The binder covered a patch of a bacterial DUF1844 domain-containing protein made of two helical stretches, a proline-containing loop and the N-terminal tail. Leucines and isoleucines lay among serines there, along with several acidic side chains.

The target's sequence was: MKCNPDLSDAPIDFSSFVISLSSSVLISLGEIPNPDTDETMVDVCLAKQTIQILEMLQEKTRGNLNDGEQELIDSILFDLRFKYVQHVKKTSH

The starting design, a 70-residue minibinder, was: SPSPRRLAAIRQAADQIIVRVLFEYVGHPEEEAVREFESSLKNELGLSEKLIDGYAKIFRPLFRIFKAGH

Structure prediction before any mutation:
């Protein structure tokens, strides 16, 4: 399959993949709007599923990340879990 | 308007720039990091001011998360 040559085709690395998933969680919790549509949405199930993907990545990469990669995914997951729980509390009263 | 494939490629490139600026600017004030991120989007990807503003809204919370972990 041929990639689009309009942009540099730098390979996806671990850190940029983690950032991509993190952005998806923040968008699906309504923390930030979708940059393409400028719309805000809440999809709690998608946020939970995406956090679970990040958790699976963290486990599967144990012992195989450099310090920067490890710090990124650890700090991201800590904050996203906190935000998820706070969102569930607001909607469950 | 960019095609869906073009938009996806832009998002991939923007995520890579986010990573680079997070690691390079973690010791810097947020507004300095944001200016570098926005400049990189303009100079490297040629994005419109509207798209740059949209991506800055993604960058800011990620920078705060990363900086707090440091």
């Amino acid at each position: 399959m041929k990639c689009n040559p309009d942009l540099s085709d730098a390979p996806i690395d671990f850190s940029s993949f983690v950032i991509s998933l993190s952005s998806s969680v923040l968008i699906s919790l309504g923390e930030i709007p979708n940059p393409d549509t400028d719309e805000t949405m809440v999809d709690v199930c998608l946020a939970k599923q995406t956090i679970q993907i990040l958790e699976m990545l963290q486990e599967k990469t144990r012992g195989n990340l450099n310090d920067g990669e490890q710090e990124l995914i650890d700090s991201i997951l800590f904050d996203l879990r906190f935000k998820y729980v706070q969102h569930v509390k607001k909607t469950s009263h | 308007s960019p095609s869906p494939r073009r938009l996806a490629a832009i998002r991939q490139a923007a995520d890579q720039i986010i990573v680079r600026v997070l690691f390079e600017y973690v010791g810097h004030p947020e507004e300095e990091a944001v200016r570098e991120f926005e400049s990189s989007l303009k100079n490297e990807l040629g994005l419109s001011e509207k798209l740059i503003d949209g991506y800055a809204k993604i960058f800011r919370p990620l920078f705060r998360i990363f900086k707090a972990g440091h």

All structures and effects on binding here were computed, so they are informed guesses rather than measurements. The binder met the target with its first and third helices, and each step applied substitutions to the running best, initially the starting design.

The first step was R11Q/K57L/F66W. Binder residues R11 and K57 had formed salt bridges with the target's D36 and D38, while K57 also rested on target P33 and F66 on target L72. The predicted binding call for the trio was a loss. The variant could not be placed reliably on the target. Removing two salt bridges or enlarging the aromatic ring might each have hurt.

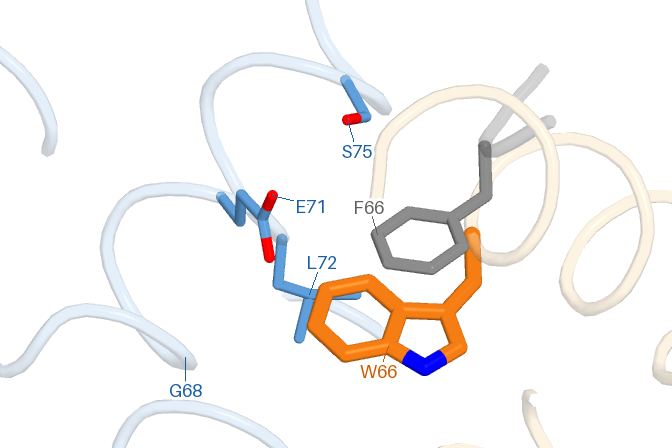
F66W is shown near target G68, E71, L72 and S75, with the old side chain gray, the new one orange and target residues blue. Each close-up shows one of several predicted models, with close polar atoms joined by dashes; a bond that most other predictions lack is treated as absent in the text.

Next came R6Y/Q12S/I58S. R6 had grazed target L7, Q12 had lain against target I12, and I58 against the target's I32 and P35. In the model, the combination seemed to diminish affinity. No trustworthy bound arrangement emerged, possibly because two short serines could not fill the space that glutamine and isoleucine had occupied.

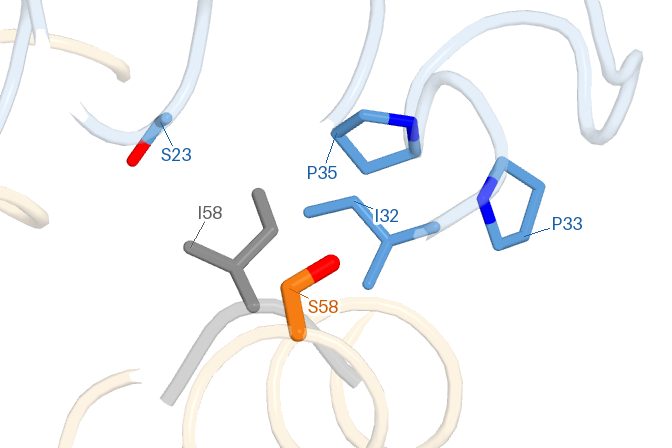
I58S is laid onto the earlier design's pose, beside target S23, I32, P33 and P35.

I18V/F23L/I65R changed three hydrophobic residues. I18 had touched target I19, F23 target G68, and I65 the target's S75, I76 and D79. The computed interaction with the target suffered, and the variant's position was uncertain. Arginine might in principle have paired with target D79, but any such benefit was perhaps outweighed by lost nonpolar packing.

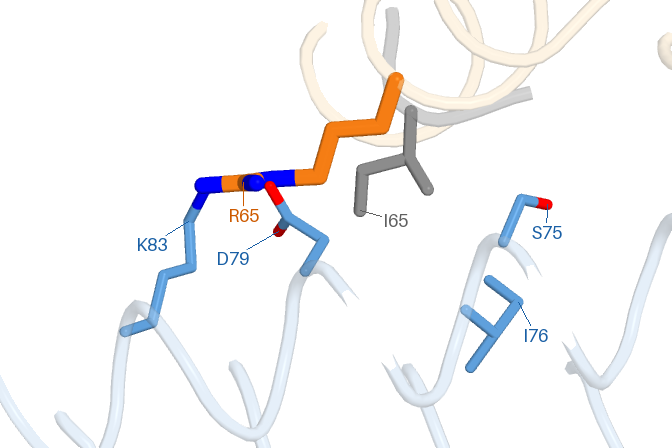
I65R is overlaid on the earlier pose, with target S75, I76, D79 and K83.

In R5E/A9E/H70Q, the old R5 had lacked a steady partner, A9 had touched target L7, and H70 had leaned on target E71. The modelled binding call was a gain, and this variant became the running best. Neither glutamate held a steady contact and Q70 only brushed target E71, so the contacts did not explain the improvement.

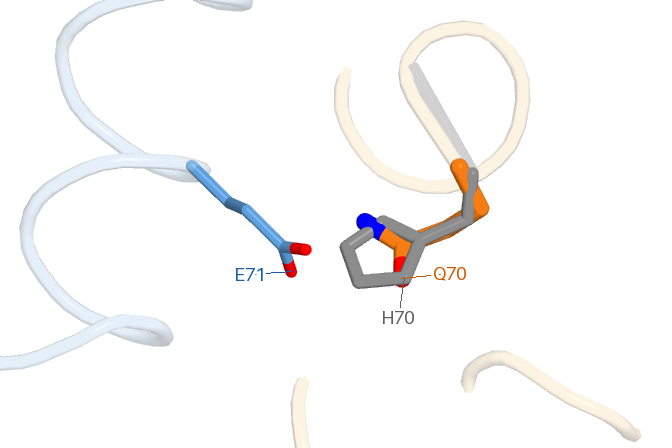
H70Q is shown beside target E71.

L22M/F23N altered neighbors on the first helix. L22 had lightly touched the target's I19 and L72, and F23 had covered the target's G68 and L72. The pair seemed to diminish predicted affinity sharply, and no dependable complex was found. Glycine leaves an open patch on a helix that a flat ring can cover, and a small, polar asparagine was probably a poor replacement, though L22M may have contributed.

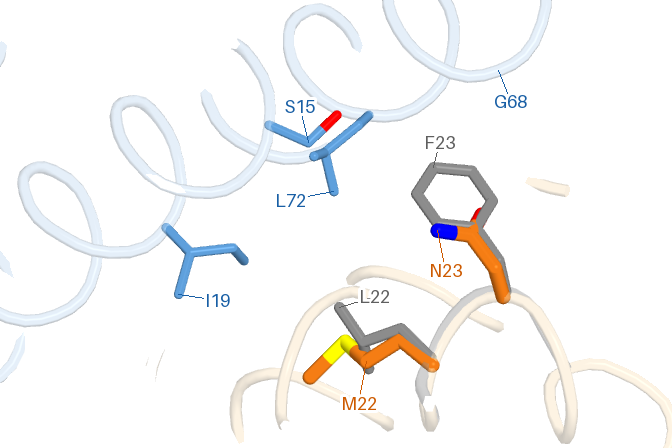
F23N and L22M are laid onto the earlier pose, near target S15, I19, G68 and L72.

V19E replaced a valine that had sat against the target's S15, S16 and I19. The predicted interaction benefited greatly, and the substitution was carried forward. E19 still packed against target S15 and I19 and added a hydrogen bond to the backbone of target S16. Elsewhere, binder R6 settled onto target L7 and E9 engaged target N4 through packing and a backbone hydrogen bond, while L62 left target I19. The new carboxylate lay close to target D13, normally a repulsive pairing, but the hydrogen bond and the closer hold on the tail apparently mattered more.

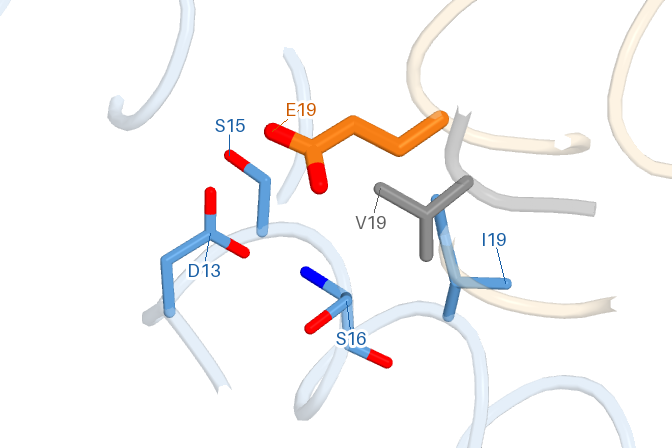
V19E is shown among target D13, S15, S16 and I19.

G69A/Q70H changed the binder's C-terminus, where G69 had skimmed the target's E71 and S75, and Q70 just E71. The computed binding call was a large loss. A69 remained in light contact, H70 packed against target E71, and binder Q16 gained a hydrogen bond to the backbone of target P11. However, R6 lost target L7 and E9 lost target N4, suggesting that the cost was paid at the distant tail.

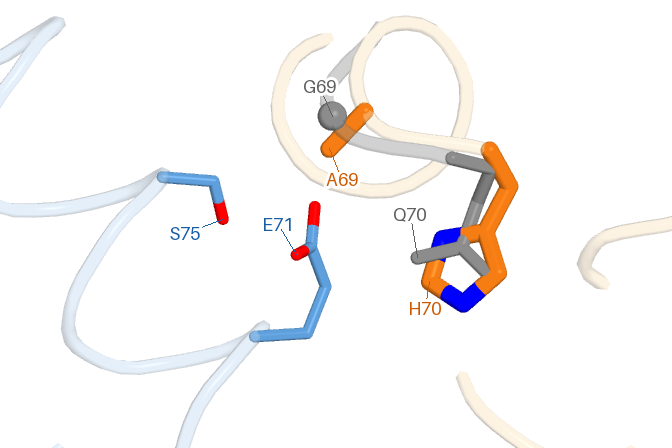
G69A and Q70H are shown with target E71 and S75.

Q70H was then tried alone, replacing the glutamine that brushed target E71. It seemed to diminish modelled affinity, though less than the pair had. Histidine again lay against target E71, but binder E9 lost its contacts with the target's N4 and L7. A closer local fit apparently did not compensate for a looser tail.

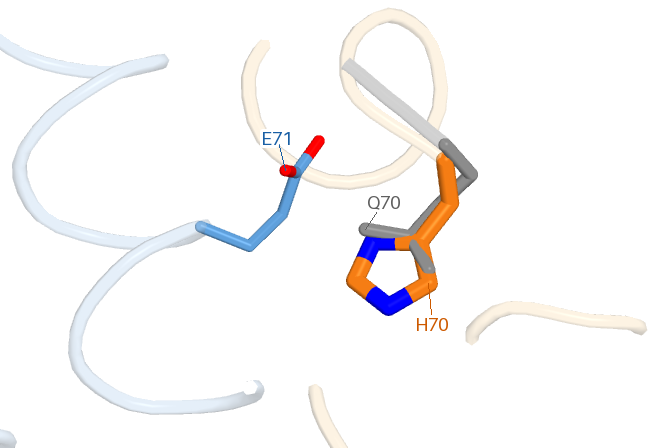
Q70H is shown next to target E71.

In R6E/E19V/G69A, R6 had rested on target L7, E19 had engaged the target's S15, S16 and I19, and G69 had skimmed target E71 and S75. The predicted interaction suffered. E6 had no steady partner, V19 packed without the backbone hydrogen bond, and A69 stayed in light contact. Binder L62 regained target I19 and Q70 bonded to target E71, while D15 lost a hydrogen bond to target S20 and L22 left target I19. Undoing V19E was a plausible cause, although it was not isolated here.

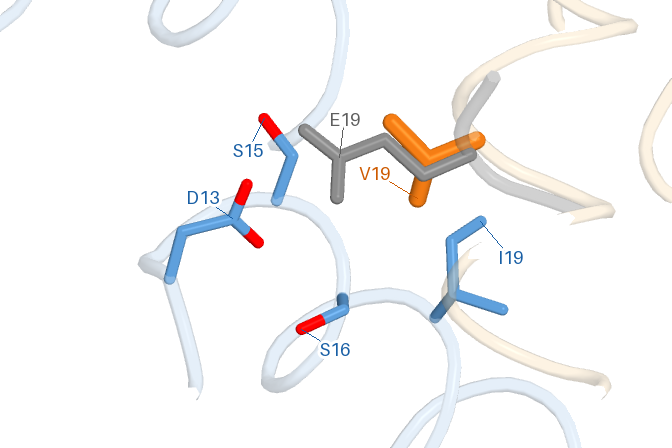
E19V is shown with target D13, S15, S16 and I19.

G69A by itself added one methyl group where glycine had lightly met the target's E71 and S75. The predicted binding call was a large loss. A69 now pressed on target E71, and again R6 lost target L7 and E9 lost target N4. Glycine can end a helix with backbone angles unfavorable to alanine, which may have mattered. The preceding step had included G69A yet lost less, so these effects did not simply add.

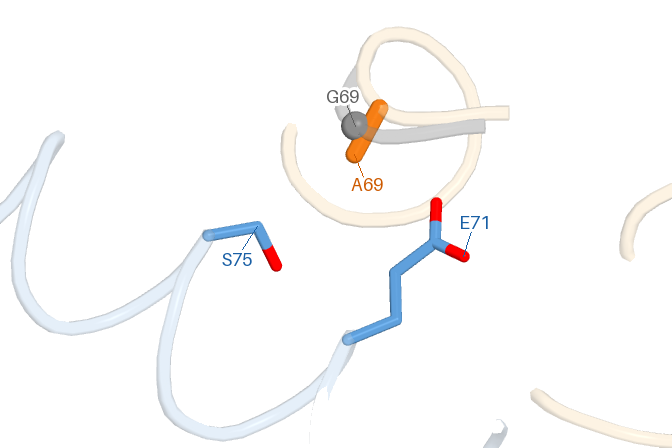
G69A is shown beside target E71 and S75.

L7Y/Y55M/K57N changed three binder residues facing the target's loop, where they had touched D36, P35 and P33, respectively. Together they seemed to diminish computed affinity severely, leaving no reliable placement. Prolines pack well against aromatic rings and the long stem of lysine, so disturbing both contacts while enlarging binder L7 may have spoiled the fit.

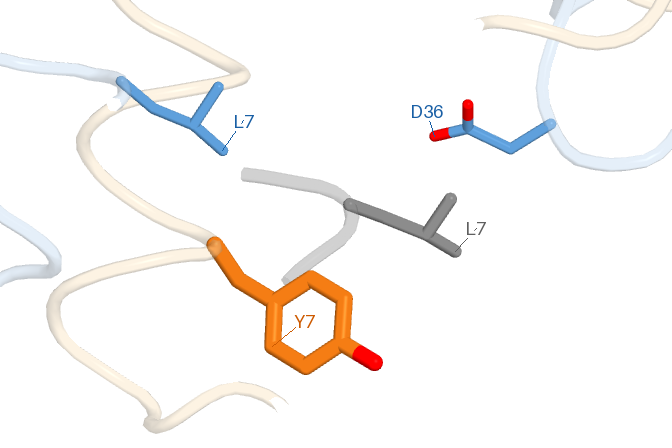
Binder L7Y is overlaid on the earlier pose, with the target's L7 and D36.

S3R/E5R placed two arginines near the binder's N-terminus. S3 had made no steady contact, whereas E5 had by now come to rest on target M1. The modelled interaction suffered badly. Neither arginine found a lasting partner, R6 and E9 both left target L7, and E9 lost its hydrogen bond to target N4. The added positive charge may have repelled the target's K2 and amino terminus.

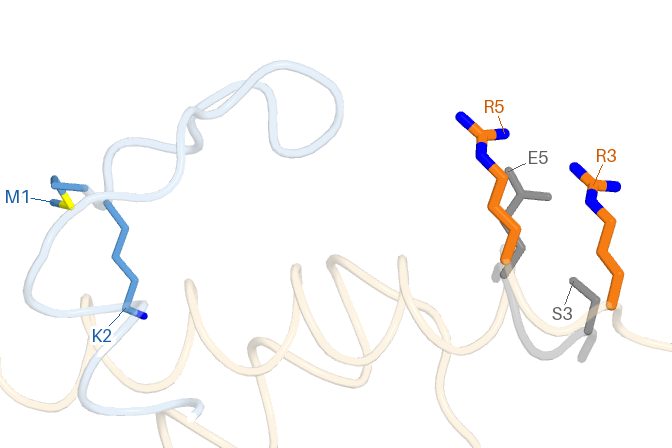
E5R and S3R are shown with target M1 and K2.

P61V/Q70H replaced a third-helix proline lying on target L26 and the glutamine grazing target E71. The computed binding call was a gain, making this the running best. V61 kept the contact with target L26, and H70 hydrogen-bonded to target E71 through both backbone and side chain, although D15 lost its bond to target S20 and L22 left target I19. Since Q70H alone had been unfavorable, valine probably made the difference, perhaps by giving a more regular helix that positioned the histidine better.

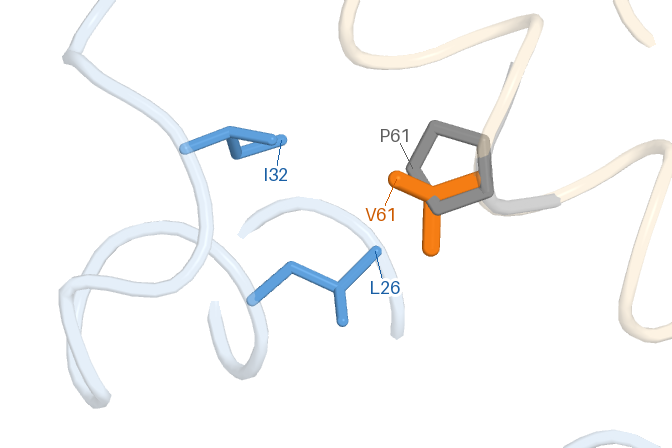
P61V is shown near target L26 and I32.

Q16M removed an amide that had hydrogen-bonded to target S8 and the backbone of target A10. It seemed to leave predicted affinity about intact and was not carried forward. M16 packed against target A10 and D15 recovered its bond to target S20, while E9 left target L7. The new contacts presumably offset the lost ones.

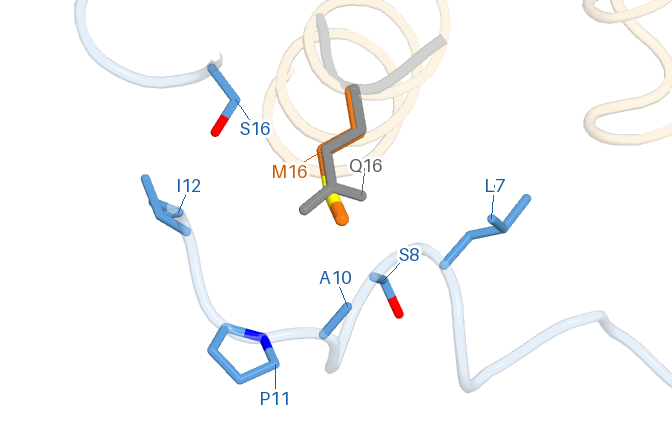
Q16M is shown among target L7, S8, A10, P11, I12 and S16.

Y55F took the hydroxyl off a ring resting on target P35. The modelled interaction suffered. Phenylalanine kept that contact, and the only one lost was between binder E9 and target L7, far away. The hydroxyl may have suited the polar surroundings of target D36, but the local contacts offered no explanation.

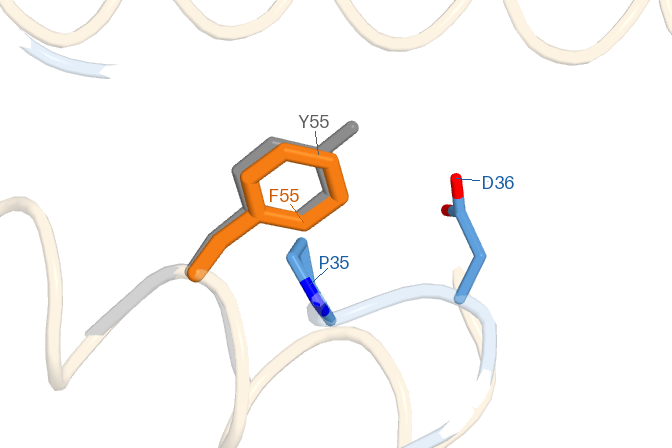
Y55F is shown beside target P35 and D36.

In R11K/L51Y/F66L, R11 had by now only grazed the target's S23 and I27, L51 had brushed target P35 and D36, and F66 had lain against target E71 and L72. The predicted binding call was a loss. K11 gained a hydrogen bond to target S20 and the other two kept their partners, but binder L62 came off target L26. That lost hydrophobic contact may have been the cost, though it could not be traced to one substitution.

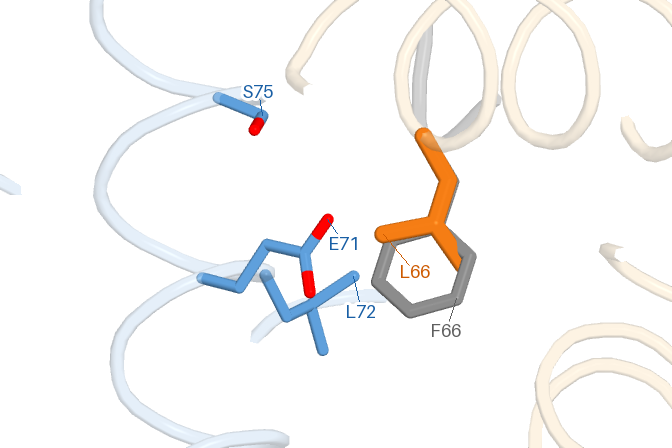
F66L is shown with target E71, L72 and S75.

R11E/I65R/F66K reversed one charge and introduced two. R11 had lightly touched the target's S23 and I27, I65 had packed against target S75, I76 and D79, and F66 against target E71 and L72. The set seemed to diminish computed affinity greatly, and no credible bound arrangement remained. Despite the acids nearby, the target's L72 and I76 probably needed nonpolar partners.

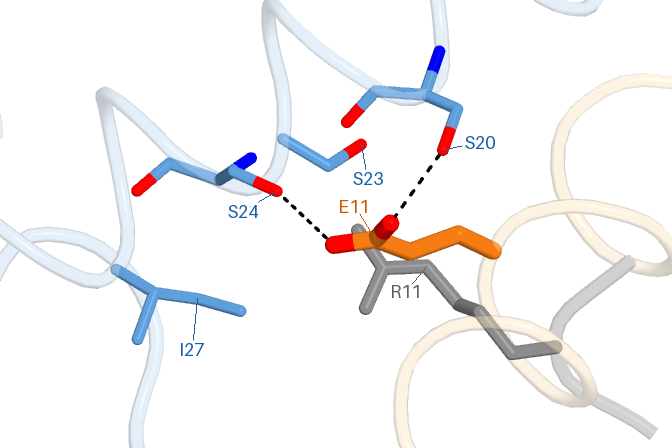
R11E is shown near target S20, S23, S24 and I27.

The overall best was the design reached with P61V/Q70H, which was predicted to bind far better than the start and had a confidently modelled interface. It carried R5E/A9E/V19E/P61V, position 70 having returned to histidine.

Its sequence was: SPSPERLAEIRQAADQIIERVLFEYVGHPEEEAVREFESSLKNELGLSEKLIDGYAKIFRVLFRIFKAGH

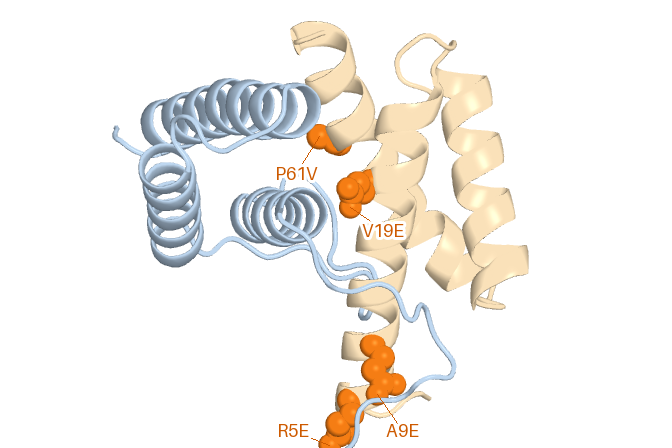
The whole final complex is shown with the target pale blue, the binder pale orange and the side chains that differ from the start as orange spheres.

On the binder's first helix, the predictions favored glutamate over valine at position 19, bonding to the backbone of target S16, the clearest gain from a single substitution. Around it, D15 and I18 covered target I19, Q12 met target I12, and aromatic F23 covered target G68 and L72. The target's tail was best served by E5, R6 and E9, while position 16 accepted glutamine or methionine.

On the third helix, they favored tyrosine at 55 with K57 and I58 against the target's loop, nonpolar V61 and L62 on target L26, and hydrophobic I65 and F66 over target I76 and L72. Glycine was preferred at 69, and histidine at 70 in company with V61. The predictions argued directly against alanine at 69 and phenylalanine at 55. With less certainty, because the substitutions came in groups, they also argued against arginines at 3 and 5, small polar residues at 23 and 58, and positive charges at 65 and 66.